Changing a minibinder against a PIN-like protein from Gaiella

The target is a DUF5615 family PIN-like protein from Gaiella sp., or possibly one domain of it.

Target sequence: MRLLLDEMWSHQIALQLRRRDHDVIAATEPEHEARYGGLGDDLVFEHAQEDGWAIVTENVGDFERARVGFEHTGQTHYGLIYALAPQFDRNLGARVIGPMVRALDGLLRDHPDHDPYNLVIYLRRDT

The starting binder, 64 residues long: MTVMDEMVLRFLKIFDKSGKSPFDPIAQKAQKLLAEFLAEDGEGKASEEEKEAFLKKAKAVLAQ

Modelled complex:
Amino acid sequence: MRLLLDEMWSHQIALQLRRRDHDVIAATEPEHEARYGGLGDDLVFEHAQEDGWAIVTENVGDFERARVGFEHTGQTHYGLIYALAPQFDRNLGARVIGPMVRALDGLLRDHPDHDPYNLVIYLRRDT
Amino acid sequence: MTVMDEMVLRFLKIFDKSGKSPFDPIAQKAQKLLAEFLAEDGEGKASEEEKEAFLKKAKAVLAQ
């Protein structure tokens, strides 16, 4: 399972998950800014499907609209992971990084290699 | 705490009690129901009756 953190999340989460041998990038990393930075959510979603990323985001409304549109037209996607307050409160600043890394690491370790596309996951703490 | 925060916490409590993996097809159905509820109620205007009806439905799905 390959993860793209949207631009609202610190790239430090991606760096720490890569140190744990996970395939994780952030939209805020310089190498990914041209393809994922500063774009509307529809374009981010489309690019993520072309590149094979599940998206980690707190924006349920825009990404739900994109997901439902994909699935209703018979298209598949690599998944959505909703990391929401109060479980993952970005107002805590750097203090949210550790909990996010632990939760995503746990989720990625439990992911079956043959899991189907079109996943929607509400991220839980200490999963 | 917003309506979105409240509903996520109440849902996750039910989900945790189910003991199901987030990858389980039944759990996927329940998680998609929550996503749809939150997307439709983006302004947080659902009544308590509507919120309880959703949670009852989610609990029934997760019990399968």
């Amino acid at each position: 399972m390959r993860l793209l953190l949207d631009e609202m999340w610190s790239h430090q989460i991606a760096l720490q998950l890569r140190r744990r041998d996970h395939d994780v990038i952030a939209a805020t990393e310089p190498e990914h800014e041209a393809r994922y930075g500063g774009l509307g959510d529809d374009l981010v979603f489309e690019h993520a499907q072309e590149d094979g990323w599940a998206i980690v985001t707190e924006n349920v409304g825009d990404f739900e609209r994109a997901r439902v549109g994909f699935e209703h037209t018979g298209q598949t996607h690599y998944g959505l992971i909703y990391a929401l307050a109060p479980q993952f409160d970005r107002n805590l600043g750097a203090r949210v990084i550790g909990p996010m890394v632990r939760a995503l690491d746990g989720l990625l370790r439990d992911h079956p290699d043959h899991d189907p596309y079109n996943l929607v996951i509400y991220l839980r703490r200490d999963t | 705490m917003t309506v979105m925060d409240e509903m996520v916490l109440r849902f996750l409590k039910i989900f945790d009690k189910s003991g199901k993996s987030p990858f389980d097809p039944i759990a996927q159905k329940a998680q998609k129901l929550l996503a749809e509820f939150l997307a439709e109620d983006g302004e947080g205007k659902a009544s308590e009756e509507e919120k309880e009806a959703f949670l009852k439905k989610a609990k029934a799905v997760l019990a399968q």

The site centers on the target's strand from Leu119 to Tyr122. Around it lie loop residues such as Pro86, Gln87, His111 and Arg124, and a helical face carrying Val60, Glu64, Arg67 and Glu71. The binder meets this surface with two helices and the loop between them. All structures here are modeled, so every effect on binding is a prediction and not a measurement. Each step changes the incumbent, the best binder so far.

The first step makes Leu12Glu and Phe23Asp. Leu12, in the first helix, rests against the target's Gln87 and Arg124, while Phe23, in the loop, nestles among its Leu107, His111, Leu119 and Ile121. This sequence is predicted to bind far more loosely. It has no reliable placement, plausibly because a carboxylate is costly to bury in Phe23's largely nonpolar pocket.

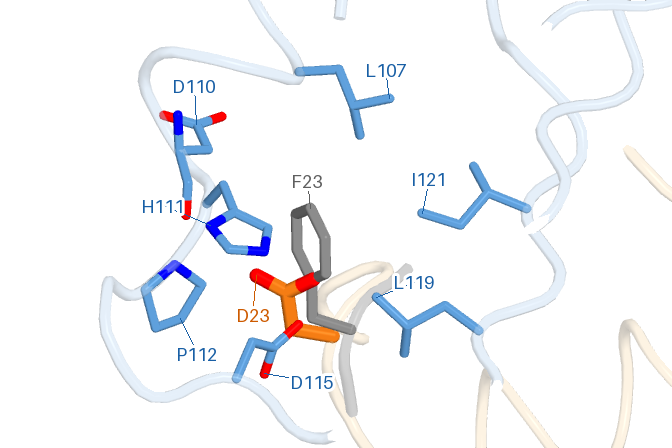
Phe23Asp overlaid on the earlier pose near the target's Leu107, His111 and Ile121, with the old side chain gray, the new one orange and target residues blue. Throughout, dashed lines are the polar contacts of just the one model drawn; some don't hold up in repeat predictions, and the text doesn't count them.

Next come Asp16Trp and Phe23Lys. Asp16, in the first helix, forms a salt bridge with the target's Arg124, and Phe23 fills its pocket. Against the incumbent, the variant loses heavily on predicted affinity. Its position is uncertain, and either removing the bridge or putting a charge in the pocket could be responsible.

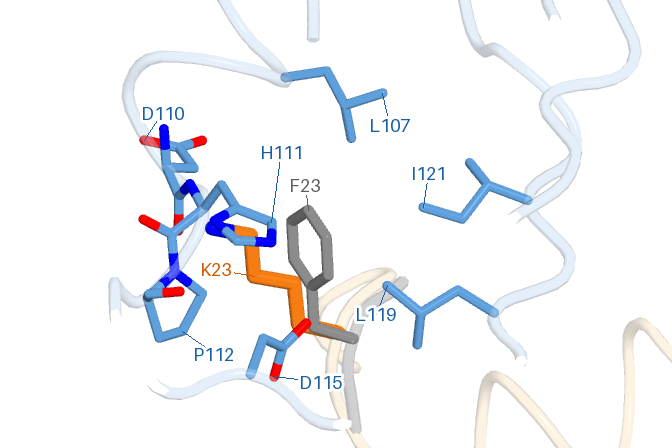
Phe23Lys overlaid on the earlier pose near the target's Leu107, His111 and Ile121.

Phe23His revisits the pocket alongside Ala35Tyr, whose second-helix alanine lies against the target's Glu64 and Tyr122. Incorporating both is expected to reduce affinity sharply. No convincing complex emerges. Histidine may be too polar, or tyrosine too bulky for the alanine's space.

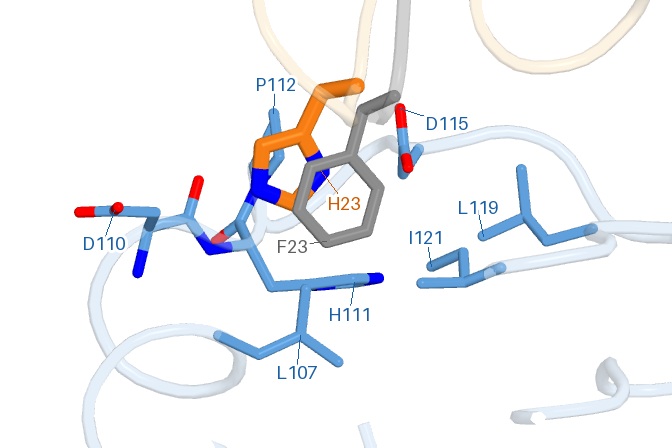
Phe23His overlaid on the earlier pose near the target's His111, Leu119 and Ile121.

Pro22Met replaces a loop residue touching the target's Ile121, and Leu34Asp a second-helix residue touching its Tyr122. The computed verdict is strongly destabilizing for binding. Again the docking is uncertain. Losing proline may loosen the loop, while aspartate suits neither a helix nor a nonpolar contact.

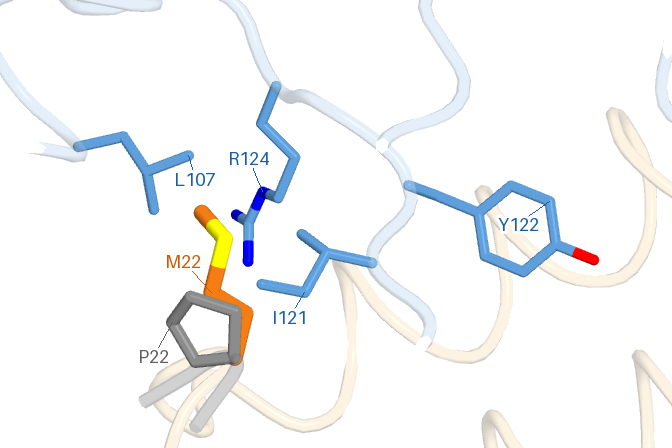
Pro22Met with the target's Leu107, Ile121, Tyr122 and Arg124.

Ala27Gly, in the second helix, and Glu43Lys, in the loop after it, alter residues with no consistent target contact. Where these changes are made, predicted affinity climbs, and the variant becomes the incumbent. Neither new residue engages the target. The binder's Gln31 rearranges its hydrogen bonding with the target's Tyr122 and Phe15 leaves the target's Arg124, but the contacts do not explain the gain.

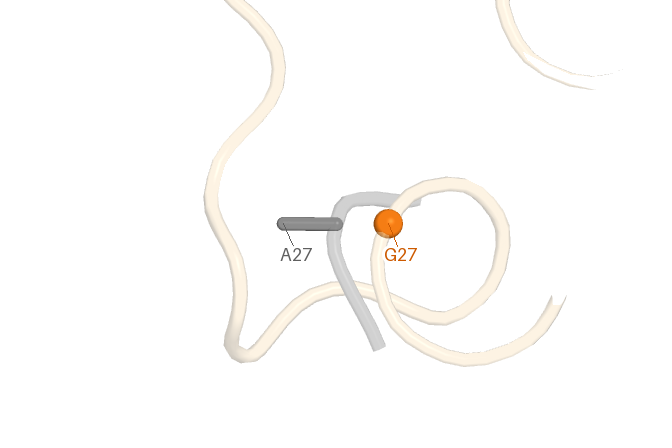
Ala27Gly, with no target residue near enough to draw.

Leu9Glu and Leu12Glu change first-helix leucines that touch the target's Pro86 and its Gln87 and Arg124, respectively. Given these changes, predicted binding drops. Glu9 stays against Pro86, and Glu12 gains a hydrogen bond to Gln87 and a salt bridge with Arg124. The new bonds may not repay the cost of stripping water from the charges.

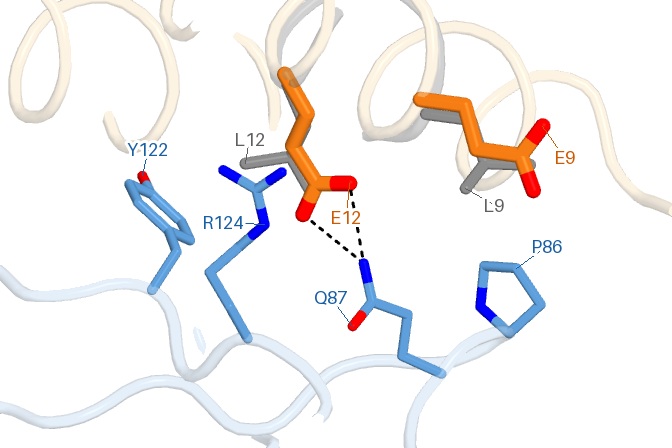
Leu9Glu and Leu12Glu with the target's Pro86, Gln87 and Arg124.

Lys32Arg is paired with Leu34Glu. Lys32, in the second helix, touches the target's Arg67 and Val120, forms a salt bridge with Glu71 and hydrogen-bonds to the Asn118 backbone. Leu34 leans on the target's Tyr122. The resulting sequence is predicted to bind much more loosely. Arg32 keeps the lysine's contacts, so suspicion falls on Glu34, which sets a charge against the tyrosine ring.

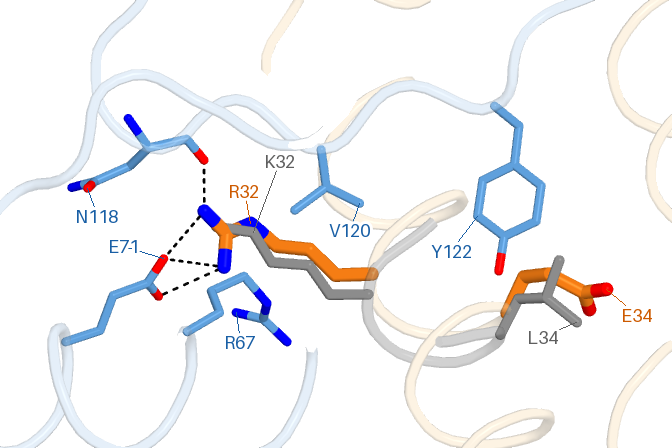
Lys32Arg and Leu34Glu with the target's Arg67, Glu71, Val120 and Tyr122.

Val8Thr changes a first-helix residue that only grazes the target's Leu84 and Ala85, while Phe23Tyr adds a hydroxyl in the pocket, now also bordered by the target's His114. The variant ties with the incumbent on predicted affinity and is not kept. Thr8 remains peripheral. Tyr23 hydrogen-bonds to the target's His111 and stays against Leu119 and Ile121, suggesting that the pocket accepts a hydroxyl when the ring remains.

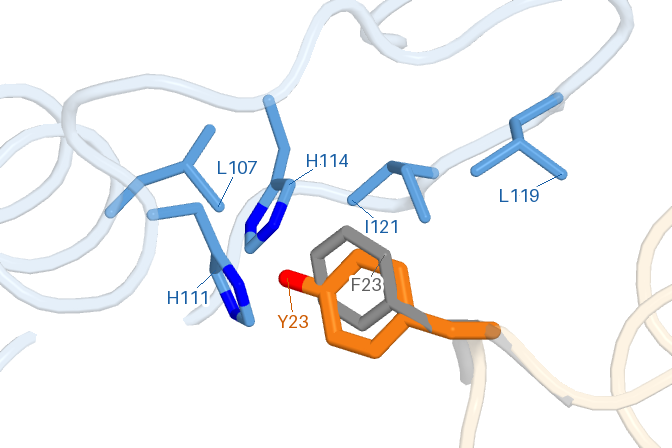
Phe23Tyr with the target's His111, His114, Leu119 and Ile121.

Asp16Glu and Lys32Tyr alter the residues that form salt bridges with the target's Arg124 and Glu71. Incorporating them is expected to reduce affinity greatly. Glu16 hardly reaches Arg124, and Tyr32 offers Glu71 only a hydrogen bond. Both bridges are gone, which probably accounts for the loss.

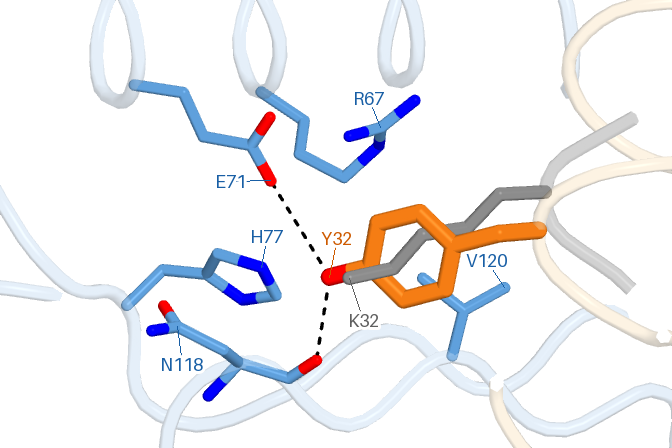
Lys32Tyr with the target's Arg67, Glu71, Asn118 and Val120.

Leu12Ile and Leu34Phe swap the leucines beside the target's Gln87 and Arg124 and beside its Tyr122. The modeled effect is destabilizing for binding. Both replacements keep their partners, and the binder's Val8 and Phe11 even gain contacts. The contacts leave the loss unexplained, though leucine's shape may fit better.

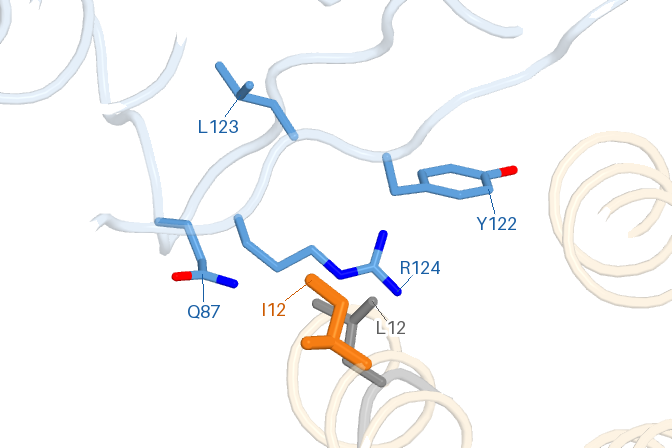
Leu12Ile with the target's Gln87, Tyr122 and Arg124.

Asp16Phe replaces the acid paired with the target's Arg124, and Phe23Leu the ring beside its Leu119 and Ile121. With these changes, predicted affinity falls steeply. Phe16 touches Arg124 but cannot balance its charge, and Leu23 loses Leu119. The missing bridge and a less well filled pocket may both matter.

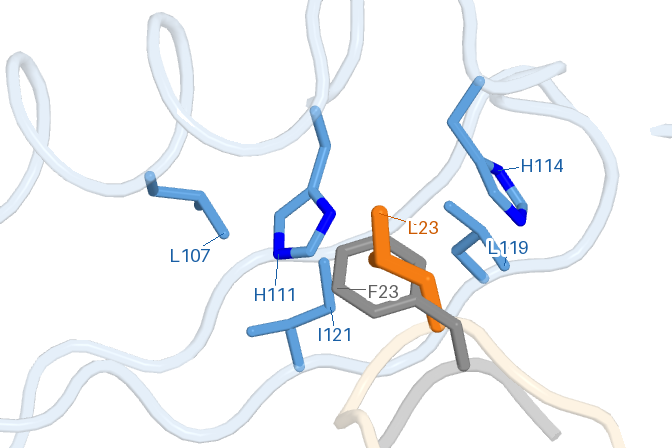
Phe23Leu with the target's His111, His114, Leu119 and Ile121.

Asp16Glu now accompanies Phe23Tyr, again changing the partner of the target's Arg124 and the pocket residue. Predicted binding drops sharply. Tyr23 makes the same contacts as in the earlier tie, whereas Glu16 again misses the salt bridge. This points to Asp16Glu: the charge is the same, but the longer side chain seems to misplace it.

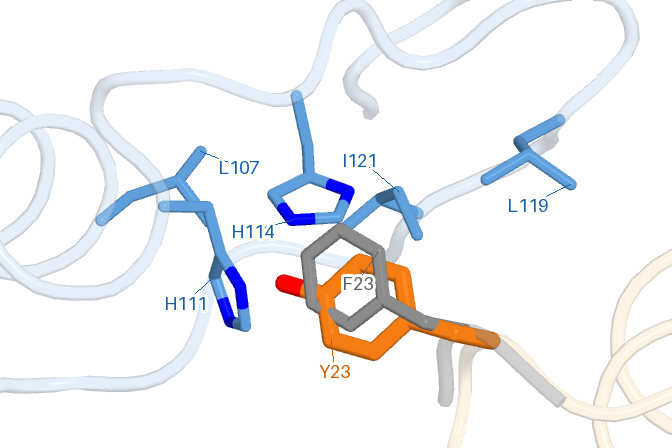
Phe23Tyr with the target's His111, Leu119 and Ile121.

Leu12Tyr, at the contact with the target's Gln87 and Arg124, is combined with Phe23Tyr in the pocket. This sequence is predicted to bind more loosely. Tyr12 trades Gln87 for the target's Tyr122, and Tyr23 keeps its hydrogen bond but loses Leu119. Since Tyr23 was tolerated earlier, the larger residue at position 12 is the likelier cause.

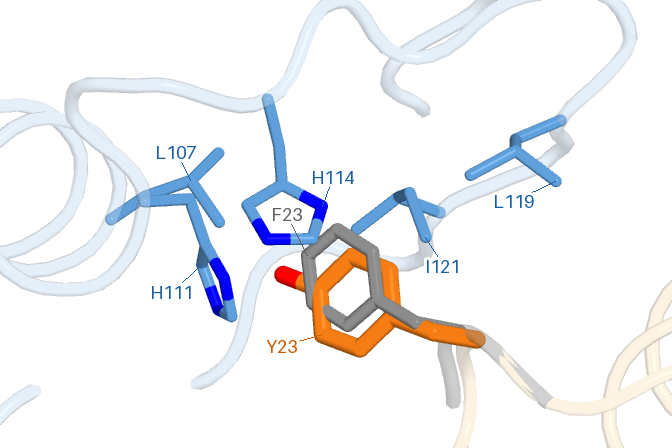
Phe23Tyr with the target's Leu107, His111 and Ile121.

Phe23Leu returns to the pocket with Ala39Pro, whose second-helix alanine touches the target's Glu64. The variant loses badly to the incumbent on predicted affinity. Leu23 retains the pocket contacts, but Pro39 leaves Glu64 and the neighboring Leu38 leaves the target's Val60. Proline lacks the backbone hydrogen a helix needs and probably distorts this one, though Leu23 may contribute.

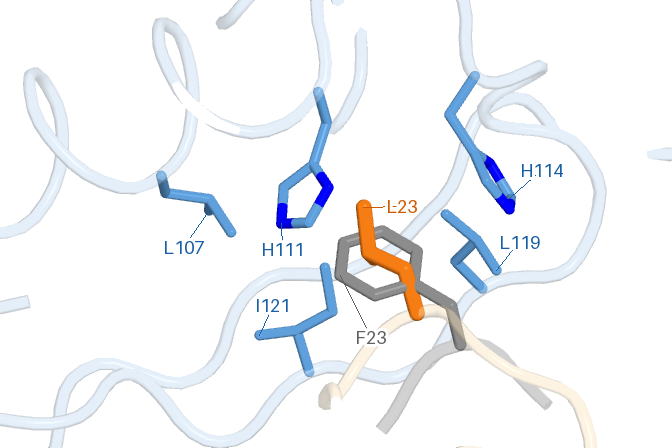
Phe23Leu with the target's Leu107, His111, Leu119 and Ile121.

Asp5Asn changes a first-helix residue touching the target's Ala85 and Pro86, and Leu34Arg the leucine against its Tyr122. Incorporating them is expected to cut affinity severely. The model finds no dependable binding position. Position 34 has now fared poorly with either charge, suggesting a need for a nonpolar side chain, although it has never changed alone.

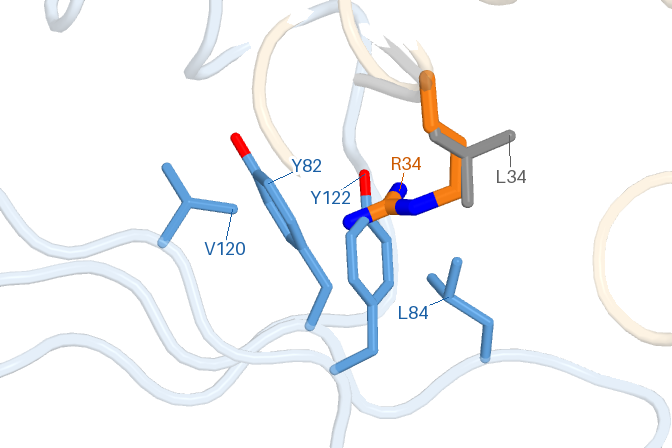
Leu34Arg overlaid on the earlier pose near the target's Tyr82, Leu84, Val120 and Tyr122.

Val8Phe enlarges the residue that skims the target's Leu84 and Ala85, and Asp41Tyr changes a second-helix residue with no lasting target contact. The computed verdict is stabilizing for binding, and this variant becomes the incumbent. Phe8 reaches the target's Leu84, Gln87 and Tyr122, while Tyr41 stays clear. The ring probably fills space that valine left open, though the two changes are not tested apart.

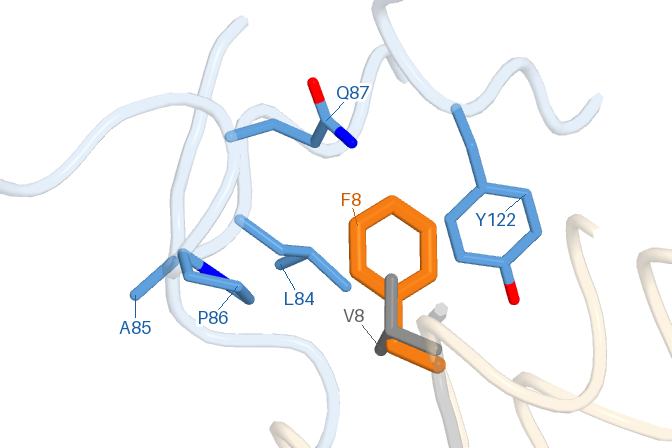
Val8Phe with the target's Leu84, Gln87 and Tyr122.

Phe23Met alters the pocket residue, which again touches the target's Leu107, and Leu38Ile the second-helix contact with its Val60. Predicted affinity is roughly preserved, and the incumbent stays. Ile38 keeps Val60, while Met23 loses Leu107 and Leu119 but holds His111, His114 and Ile121. A flexible nonpolar chain can apparently stand in for the ring.

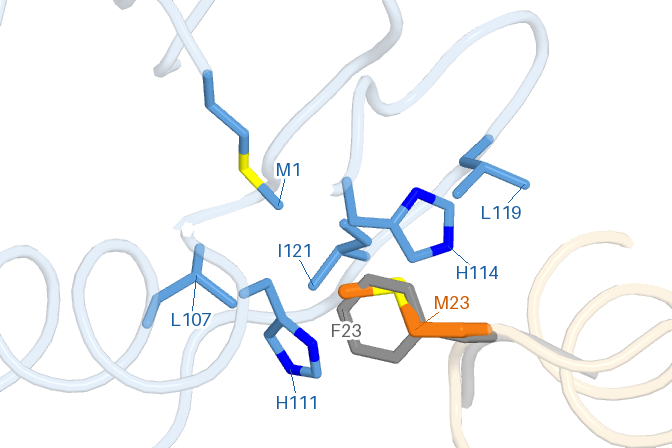
Phe23Met with the target's Leu107, His111, His114 and Ile121.

Leu9Ile changes the contact with the target's Pro86, and Lys32Met the lysine bonded to its Glu71 and Asn118. Given these changes, predicted binding drops. Ile9 still meets Pro86. Met32 lies along the target's Arg67 and Val120 but forms neither polar bond, suggesting that lysine's charged tip is worthwhile even near the positive Arg67.

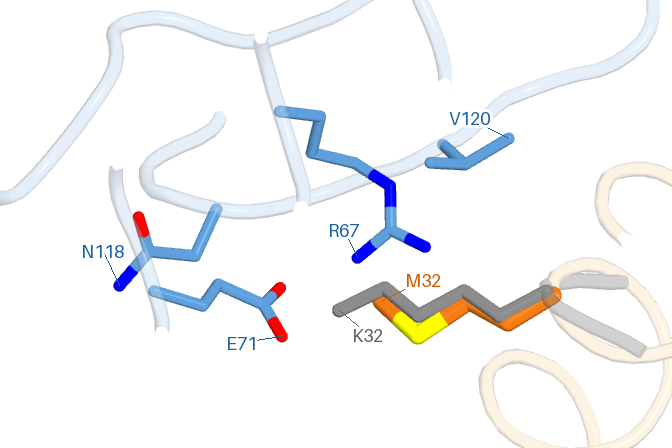
Lys32Met with the target's Arg67, Glu71, Asn118 and Val120.

Phe8Tyr modifies the ring against the target's Leu84, Gln87 and Tyr122. Gln31Trp replaces a second-helix residue that touches Tyr122 and hydrogen-bonds to the target's Val120 backbone. This sequence is predicted to bind far more loosely. Tyr8 keeps its contacts and adds a hydrogen bond to the target's Leu123 backbone, but Trp31 loses the bonds to both Val120 and Tyr122, the more likely source of the damage.

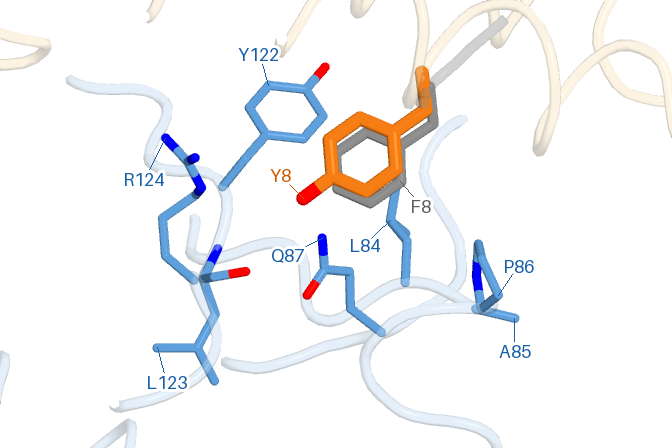
Phe8Tyr with the target's Leu84, Gln87, Tyr122 and Leu123.

The best design overall carries Val8Phe, Ala27Gly, Asp41Tyr and Glu43Lys. It is predicted to bind far better than the starting binder, with a confidently modeled interface.

Final sequence: MTVMDEMFLRFLKIFDKSGKSPFDPIGQKAQKLLAEFLAEYGKGKASEEEKEAFLKKAKAVLAQ

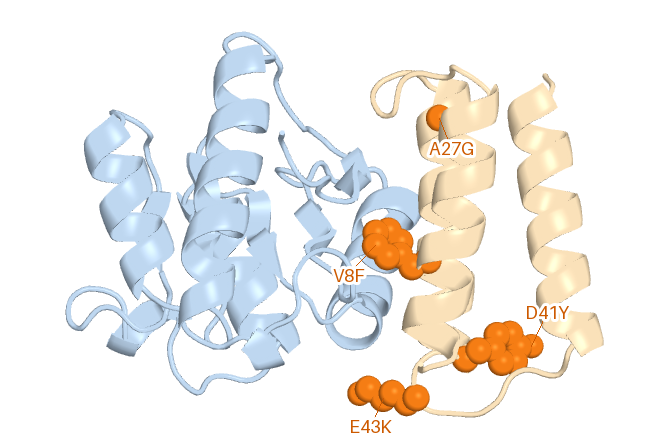
The final complex, with the target pale blue, the binder pale orange and the side chains that differ from the start as orange spheres.

The predictions favor a binder that combines nonpolar contacts with well-placed polar bonds, although paired changes make each position's role an inference. On the nonpolar side, they favor phenylalanine at position 8 against the target's Leu84, Gln87 and Tyr122, and leucines at 9, 12 and 34 against its Pro86, Arg124 and Tyr122, respectively. Position 23 suits phenylalanine in the pocket by the target's His111 and Ile121, with tyrosine or methionine tolerated. Position 38 accepts leucine or isoleucine against the target's Val60.

On the polar side, they favor Asp16 for the target's Arg124, Gln31 for its Val120 backbone, and Lys32 for its Glu71 and Asn118. Small alanines suit positions 35 and 39 beside the target's Glu64. The predictions argue against charges at 23 or 34, acids at 9 and 12 together, a longer acid at 16, bulky rings at 12, 31 or 35, and proline within the second helix.